Interviewer: The target is a bacterial purine-nucleoside phosphorylase.

Target sequence: MHKILVSSCLLGCKVRYDGDSNLVTDEVFKSWRDEGRLVSVCPETAGGLPIPRSACEIVGGDGRTVLVYKAKVLSKIGEDFSAEYIKGAEAVLELVKKHSIKIAVLKKNSPSCGNQQIYDGTFSNNKMDGYGVTASLLMQNDVKVFNEDQLLQASQFLEELKRR

Starting minibinder: NRLRALIKKGKIGIKILKEIMKNPKVSLEVFKKAIQSLYFAMADIFRFVKENKDEISEEELKEAYELIDEIEKLLEEAAEEYKERKSQ

Here is the predicted structure of the unmutated complex.
């Protein structure tokens, strides 16, 4: 049975800001949960970041450049959490290997999990194309990464995996 | 000493970013890089102070934290200006 890695914040989350994770999202996640497919993780907690934690952005690039030590994950006051974000990504990859996971649904725009856009490191509420640290590492290891706006695409990919 | 070098780098970063903020003709890419460089400078000072607190004089520690405060305030202003220019 194909397992699906999911950001913990997408499962049973209370309203974060907008309350928009909607009926379609609930139906897909409910189906996967009922089938016992979900493996949940919070990469930031897995890397040792506290809760609650400072909001961070990747400065100097994206997750790919953090993984090669050419960019940093910083808080607004200059705290450097790059090591914790990398450690979290590596812990998630170990979980992916343990469960032979090929598919992940991660939180959009996050410095850990973004798969299309991330904040651009200016702390000005602007985004750029790029990947989070965990998303980057998973993509480099044959995991197809989707976000919460791509659940139909994730479901289609799961059906493709089932035909193998 | 190492802290002095980091403080000097931070002061240079402040000067550069202030000049960019005065000049609306500077590209968004150059502005963004200046913001990033100043974040790196602030992070380096912050880490050095945290890791070497017992070896830093009271006067040096005060100077470092005053510079961090100055950098943080400038970066807040720069974020607003960058956001405004990008929305143009």
């Amino acid at each position: 049975m194909h397992k699906i890695l999911v950001s913990s914040c997408l499962l049973g989350c209370k309203v974060r800001y907008d309350g928009d994770s909607n009926l379609v999202t609930d139906e897909v996640f409910k189906s996967w949960r009922d089938e016992g497919r979900l493996v949940s993780v919070c990469p930031e907690t897995a890397g040792g970041l506290p809760i609650p934690r400072s909001a961070c952005e990747i400065v100097g690039g994206d997750g790919r450049t953090v993984l090669v030590y050419k960019a940093k994950v910083l808080s607004k006051i200059g705290e450097d959490f790059s090591a914790e974000y990398i450690k979290g990504a590596e812990a998630v990859l170990e979980l992916v290997k343990k469960h032979s996971i090929k598919i992940a649904v991660l939180k959009k725009n996050s410095p850990s999990c973004g798969n299309q856009q991330i904040y651009d490191g200016t702390f000005s509420n602007n985004k750029m194309d790029g990947y989070g640290v965990t998303a980057s590492l998973l993509m480099q290891n044959d995991v197809k990464v989707f976000n919460e706006d791509q659940l139909l695409q994730a479901s289609q990919f799961l059906e493709e995996l089932k035909r193998r | 000493n190492r802290l002095r070098a980091l403080i000097k780098k931070g002061k240079i970063g402040i000067k550069i970013l202030k000049e960019i903020m005065k000049n609306p003709k500077v590209s968004l890419e150059v502005f963004k890089k200046a913001i990033q460089s100043l974040y790196f400078a602030m992070a380096d000072i912050f880490r050095f102070v945290k890791e070497n607190k017992d070896e830093i004089s009271e006067e040096e520690l005060k100077e470092a934290y005053e510079l961090i405060d100055e950098i943080e305030k400038l970066l807040e202003e720069a974020a607003e200006e960058y956001k405004e220019r990008k929305s143009q």

Designer: All structures and effects on binding here are computed, and none is measured.

Interviewer: What happens with Arg47 to His, in the binder's second helix?

Designer: Arg47 forms a salt bridge with target Asp80 but sits near the like charge of target Lys72. The replacement is predicted to be harmless, without a gain, so Arg47 stays. Histidine makes no steady contact, and losing the attraction may offset losing the repulsion.

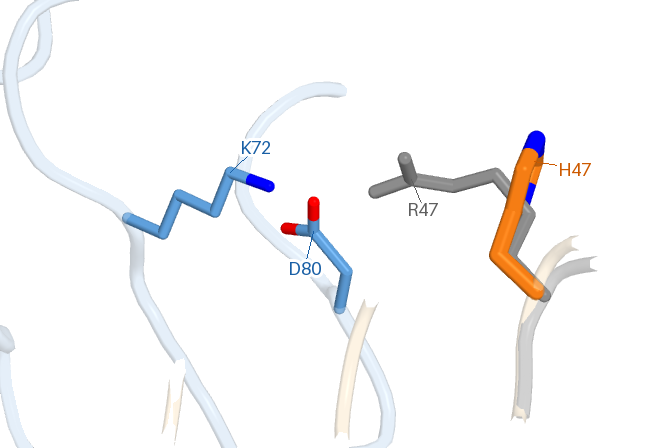
Arg47 to His near target Lys72 and Asp80, with the old side chain gray, the new one orange and target residues blue. Dashes in these pictures mark polar contacts in a single prediction; the text follows the consensus of the predictions, so the two can differ.

Interviewer: And Phe46 to Lys, next door?

Designer: Phe46 rests against target Glu79. Lysine is expected to help, and this variant becomes the current lead. It hydrogen-bonds to the backbone of target Ile77, while binder Tyr39 gains a bond to the backbone of target Lys76. This loop probably suits a flexible donor better than a ring.

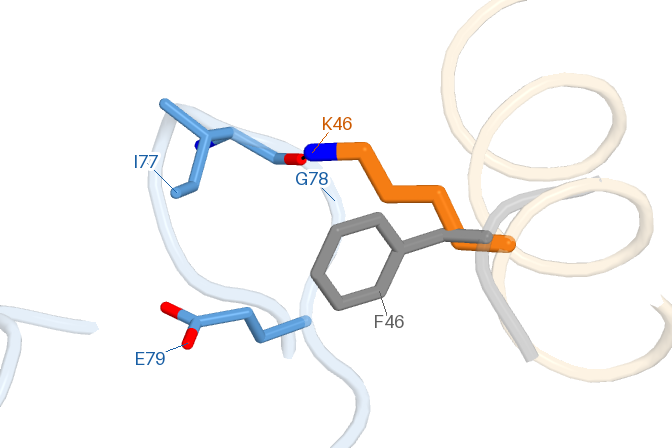
Phe46 to Lys beside target Ile77, Gly78 and Glu79.

Interviewer: What about Gln36 to Ile, Tyr39 to Lys and Lys46 to Arg together?

Designer: On the target, Gln36 touches Val59, Tyr39 meets Leu74, Lys76 and Phe123, and Lys46 bonds to Ile77. The calculation disfavors the combination. Arg46 keeps that bond, but Lys39 trades the ring's contacts for a backbone bond to target Gly121, and the binder shifts. Lost aromatic packing is a plausible cause, though no replacement is isolated.

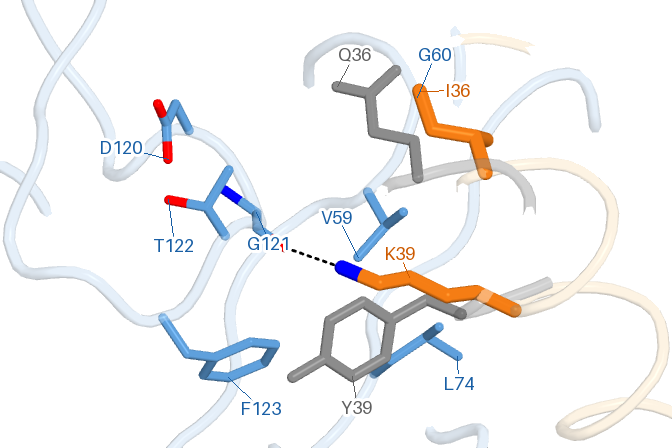
Tyr39 to Lys and Gln36 to Ile, with target Val59, Leu74, Gly121 and Phe123.

Interviewer: How does Met42 to Gln fare?

Designer: Met42 lies against target Ile77. The variant is a predicted loss. Glutamine bonds to the backbone of target Gly78 instead, and binder Tyr39 loses some contacts. The new bond apparently cannot make up for nonpolar packing.

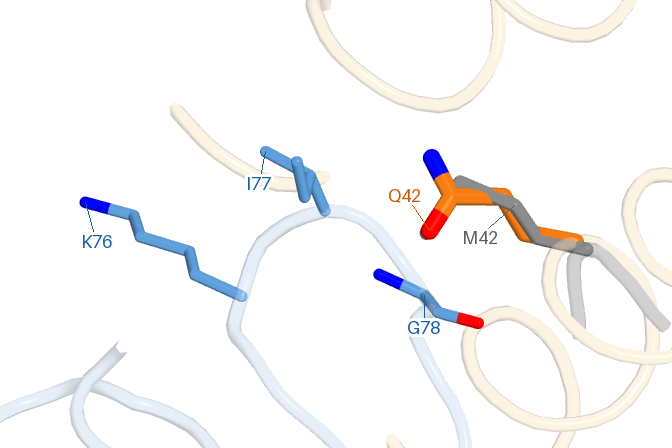
Met42 to Gln near target Lys76, Ile77 and Gly78.

Interviewer: Suppose the replacement is Phe40 to Ile?

Designer: Phe40, also on the second helix, contacts target Val59 and Lys72. Isoleucine is favored by the calculation and joins the current lead. It touches the same residues, while binder Ala43 gains contact and Tyr39 loses some, so the contacts offer no clear explanation.

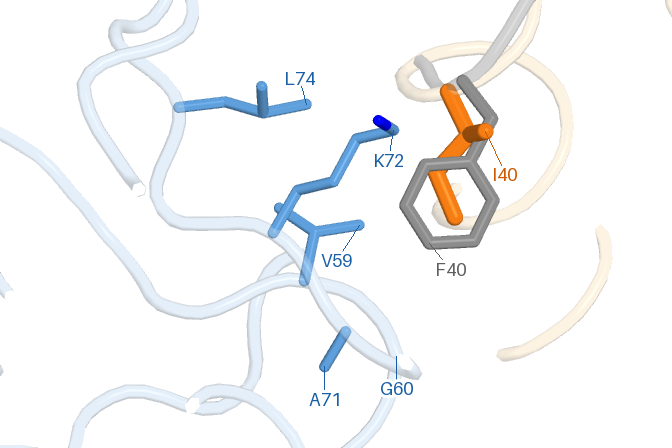
Phe40 to Ile with target Val59, Lys72 and Leu74.

Interviewer: What does Lys32 to Arg do?

Designer: Lys32 leans on target Asp120 and Thr122. The predicted effect is neutral, and lysine stays. Arginine has the same partners, suggesting that either long, positive side chain serves.

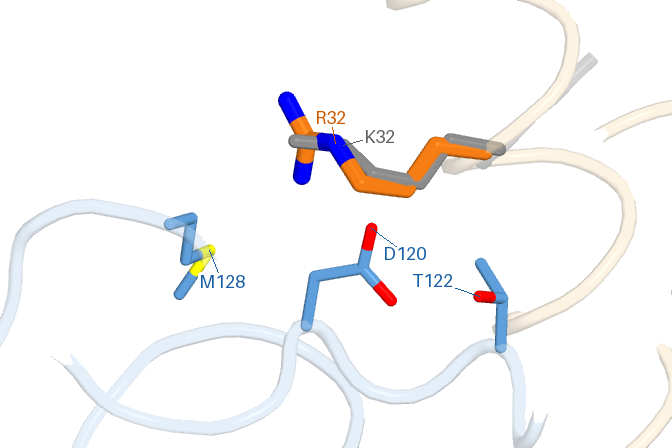
Lys32 to Arg near target Asp120 and Thr122.

Interviewer: And taking Lys46 back to Phe?

Designer: Lys46 touches target Ile77 and bonds to its backbone. Reverting is expected to hurt. The ring returns to target Glu79 and cannot make that bond, which supports the case for a donor here.

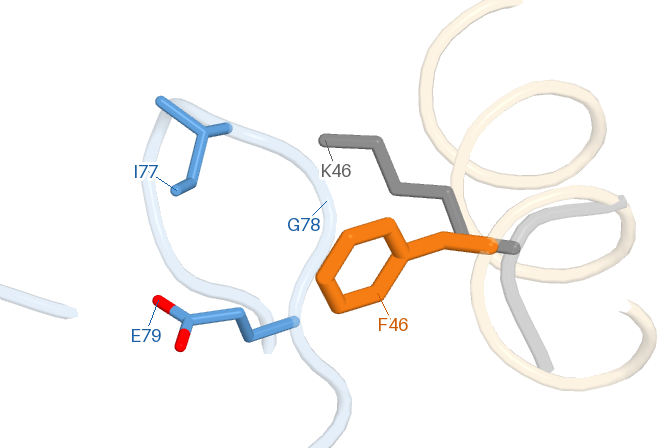
Lys46 to Phe beside target Ile77, Gly78 and Glu79.

Interviewer: On the binder's third helix, what about Tyr82 to Leu?

Designer: Tyr82 hydrogen-bonds to target Asp120 and touches target Thr122 and Asn126. The replacement is predicted to be harmless, but is not carried forward. Leucine retains only Thr122. Binder Lys32 may compensate through a salt bridge to Asp120, as may binder Lys86 through a bond to Asn126.

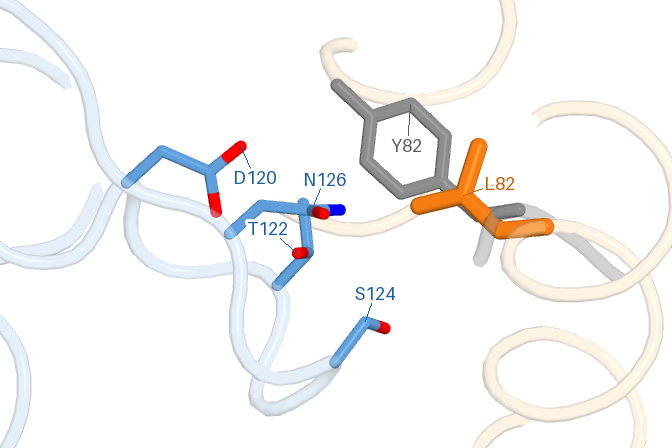
Tyr82 to Leu with target Asp120, Thr122 and Asn126.

Interviewer: What comes of combining Ile40 to Tyr, Ala43 to Ser and Ile68 to Leu?

Designer: Ile40 meets target Val59 and Lys72, Ala43 meets target Leu74 and Gly78, and Ile68 has no lasting target contact. The variant is a predicted gain, and all three enter the current lead. Tyr40 bonds to the backbones of Val59 and Lys72 while packing against both and Leu74. Ser43 bonds to the backbone of Gly78, and Leu68 remains off the interface. Adding bonds while keeping packing may be the reason, but no single replacement can take the credit.

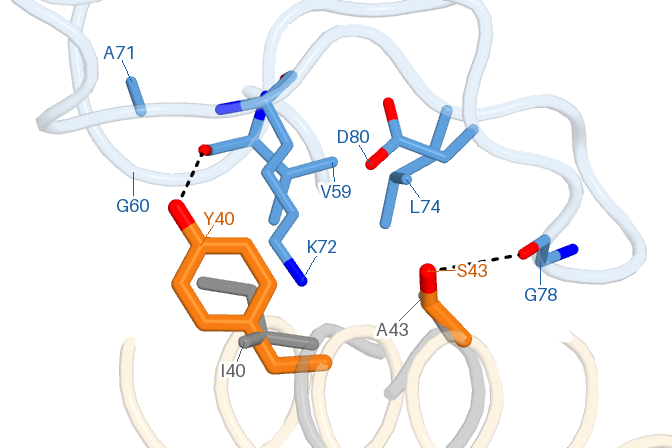
Ile40 to Tyr and Ala43 to Ser, with target Val59, Lys72, Leu74 and Gly78.

Interviewer: How about Tyr40 to Val, Glu72 to Asp and Ala79 to Leu?

Designer: Tyr40 has the contacts just described, binder Glu72 touches target Ile77, and binder Ala79 touches target Ser124. This set is predicted to be very harmful. Val40 only grazes the tyrosine's partners, Asp72 loses steady contact, and Leu79 moves to target Thr122. Shorter reach at binder positions 40 and 72 could contribute, as could bulk at 79.

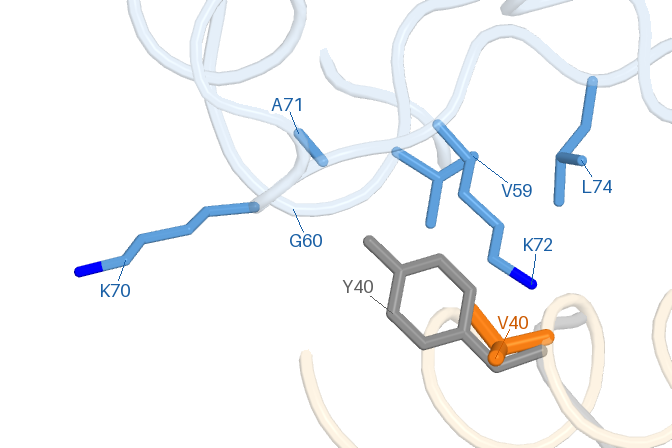
Tyr40 to Val near target Val59, Lys72 and Leu74.

Interviewer: And Tyr40 to Arg alone?

Designer: The tyrosine spans target Val59, Lys72 and Leu74. Arginine is disfavored by the calculation. It bonds to the backbone of target Lys70 but packs only against Lys72, so it probably covers too little of this patch.

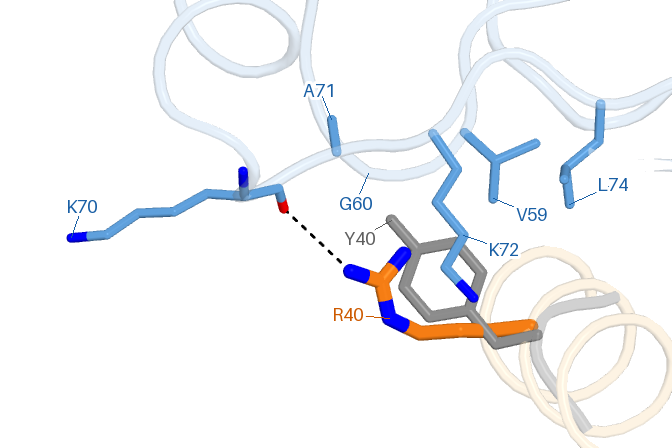
Tyr40 to Arg with target Val59, Lys70 and Lys72.

Interviewer: What if Tyr39 to Lys, Tyr40 to Phe and Ala79 to Arg come together?

Designer: On the target, Tyr39 contacts Lys76 and Phe123, Tyr40 the Val59 patch, and Ala79 Ser124. The predicted loss is large. The binder cannot be placed reliably, so contacts cannot explain it, although Tyr39 to Lys also appears in an earlier disfavored variant.

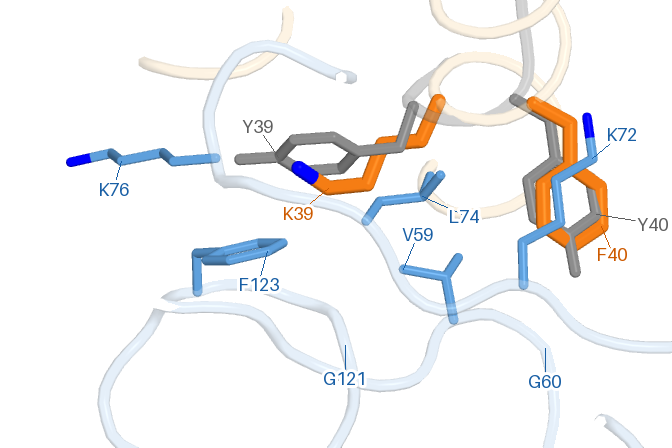
Tyr40 to Phe and Tyr39 to Lys, with target Val59, Lys72, Lys76 and Phe123.

Interviewer: How does Tyr40 to Gln compare?

Designer: Tyr40 both packs against and bonds to target Val59 and Lys72. Glutamine is expected to hurt. It keeps only the packing on Val59, suggesting that one side of the patch is not enough.

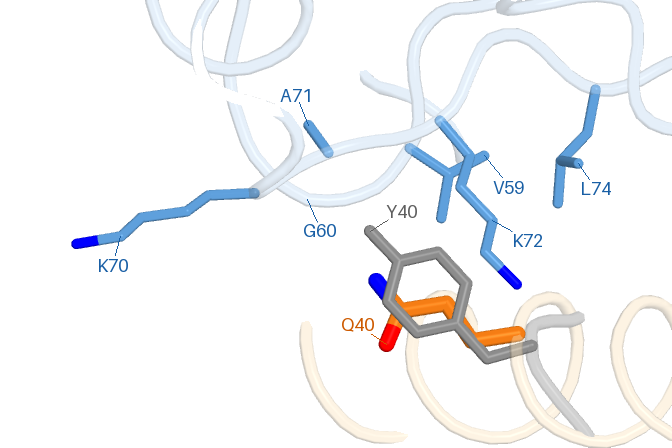
Tyr40 to Gln near target Val59, Lys72 and Leu74.

Interviewer: What about Ile35 to Arg?

Designer: Ile35, on the second helix, sits against target Thr122. The calculation strongly disfavors this replacement. Arginine still touches Thr122 and even bonds to its backbone, so the contacts do not explain the result. One possibility is the cost of partly burying a charge.

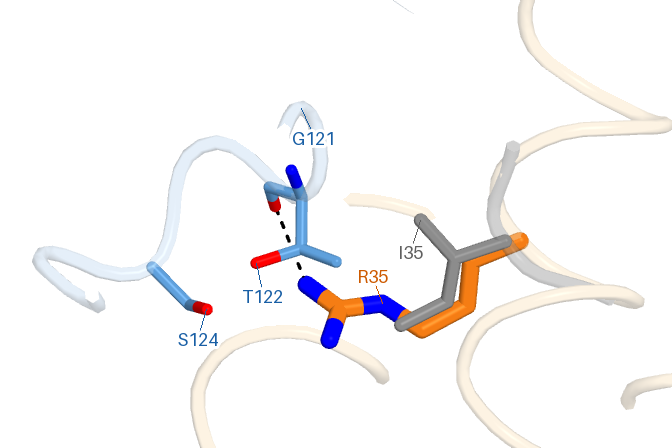
Ile35 to Arg beside target Gly121, Thr122 and Ser124.

Interviewer: And Tyr40 to Met?

Designer: Here again the ring covers target Val59, Lys72 and Leu74. Methionine is predicted to be harmless, leaving the current lead unchanged. It packs against Val59 and Lys72 without the backbone bonds, and binder Ser43 gains a bond to Lys72. Reaching both residues may matter more than tyrosine's bonds.

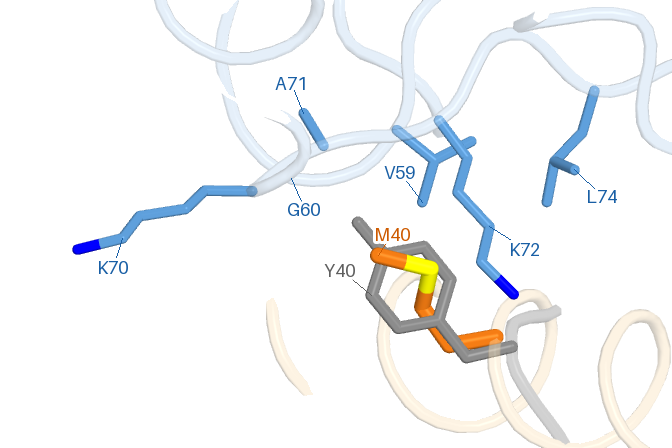
Tyr40 to Met with target Val59, Lys72 and Leu74.

Interviewer: What follows from Tyr40 to His, Asp44 to Asn and Ala79 to Glu?

Designer: Tyr40 covers its usual patch, Asp44 forms a salt bridge with target Lys72, and Ala79 touches target Ser124. Together the replacements are expected to hurt greatly, and no dependable binding arrangement emerges. Removing the salt bridge or enlarging Ala79 might matter, but this variant cannot separate the causes.

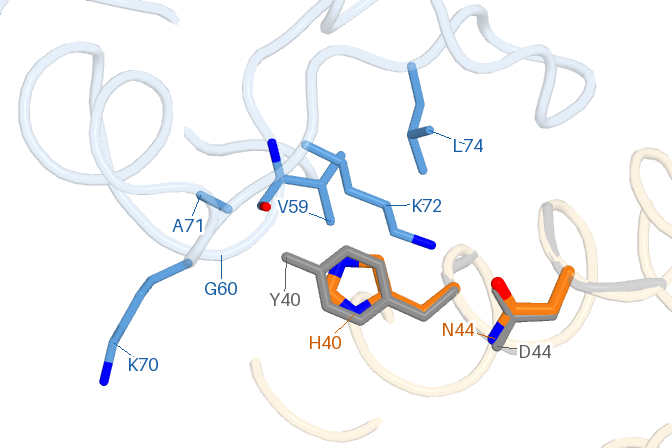
Tyr40 to His and Asp44 to Asn, laid onto the earlier design's pose near target Val59 and Lys72.

Interviewer: What does Tyr40 to His do by itself?

Designer: Compared with tyrosine on target Val59, Lys72 and Leu74, histidine is predicted to be neutral, so Tyr40 stays. It packs against Val59 and Lys72 and keeps the Val59 backbone bond, while binder Ser43 bonds to Lys72. The preceding loss therefore probably involves Asn44, Glu79 or their combination with His40 in the binder.

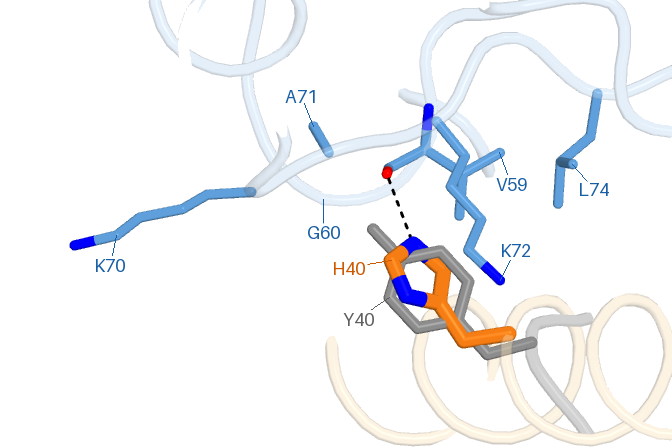
Tyr40 to His near target Val59, Lys72 and Leu74.

Interviewer: Which design comes out best overall?

Designer: The one carrying Phe40 to Tyr, Ala43 to Ser, Phe46 to Lys and Ile68 to Leu, a large predicted gain over the start.

Final sequence: NRLRALIKKGKIGIKILKEIMKNPKVSLEVFKKAIQSLYYAMSDIKRFVKENKDEISEEELKEAYELLDEIEKLLEEAAEEYKERKSQ

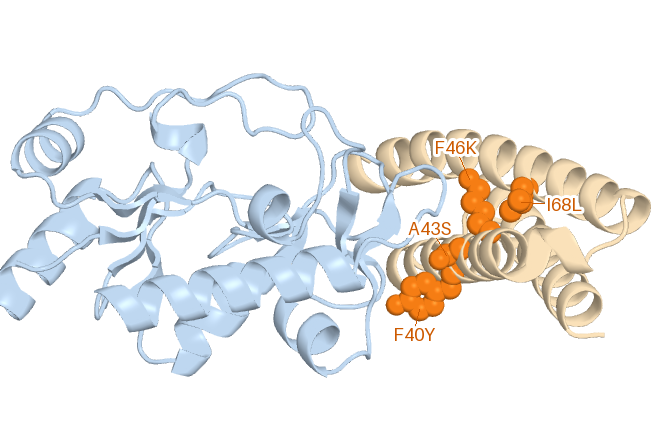
The final complex, with the target pale blue, the binder pale orange and side chains that differ from the start as orange spheres.

Interviewer: What does this target want from a binder?

Designer: The predictions favor an interface carried mainly by the second helix, combining packing with hydrogen bonds to the target's backbone. Binder position 40 does best reaching both target Val59 and Lys72, as Tyr, Met and His do, though Phe trailing Ile shows that reach is not everything. Position 46 favors lysine, a donor for the backbone of target Ile77. Nonpolar Ile35 and Met42 suit target Thr122 and Ile77, respectively.

In the binder, keeping aromatic Tyr39, small polar Ser43, acidic Asp44 and small Ala79 looks sensible, but rests on combined replacements. Positions 32, 47 and 82 each tolerate the alternative tried. The predictions advise against Arg at 35, Arg or Gln at 40, Gln at 42 and Phe at 46, and against assuming that a new hydrogen bond repays lost packing.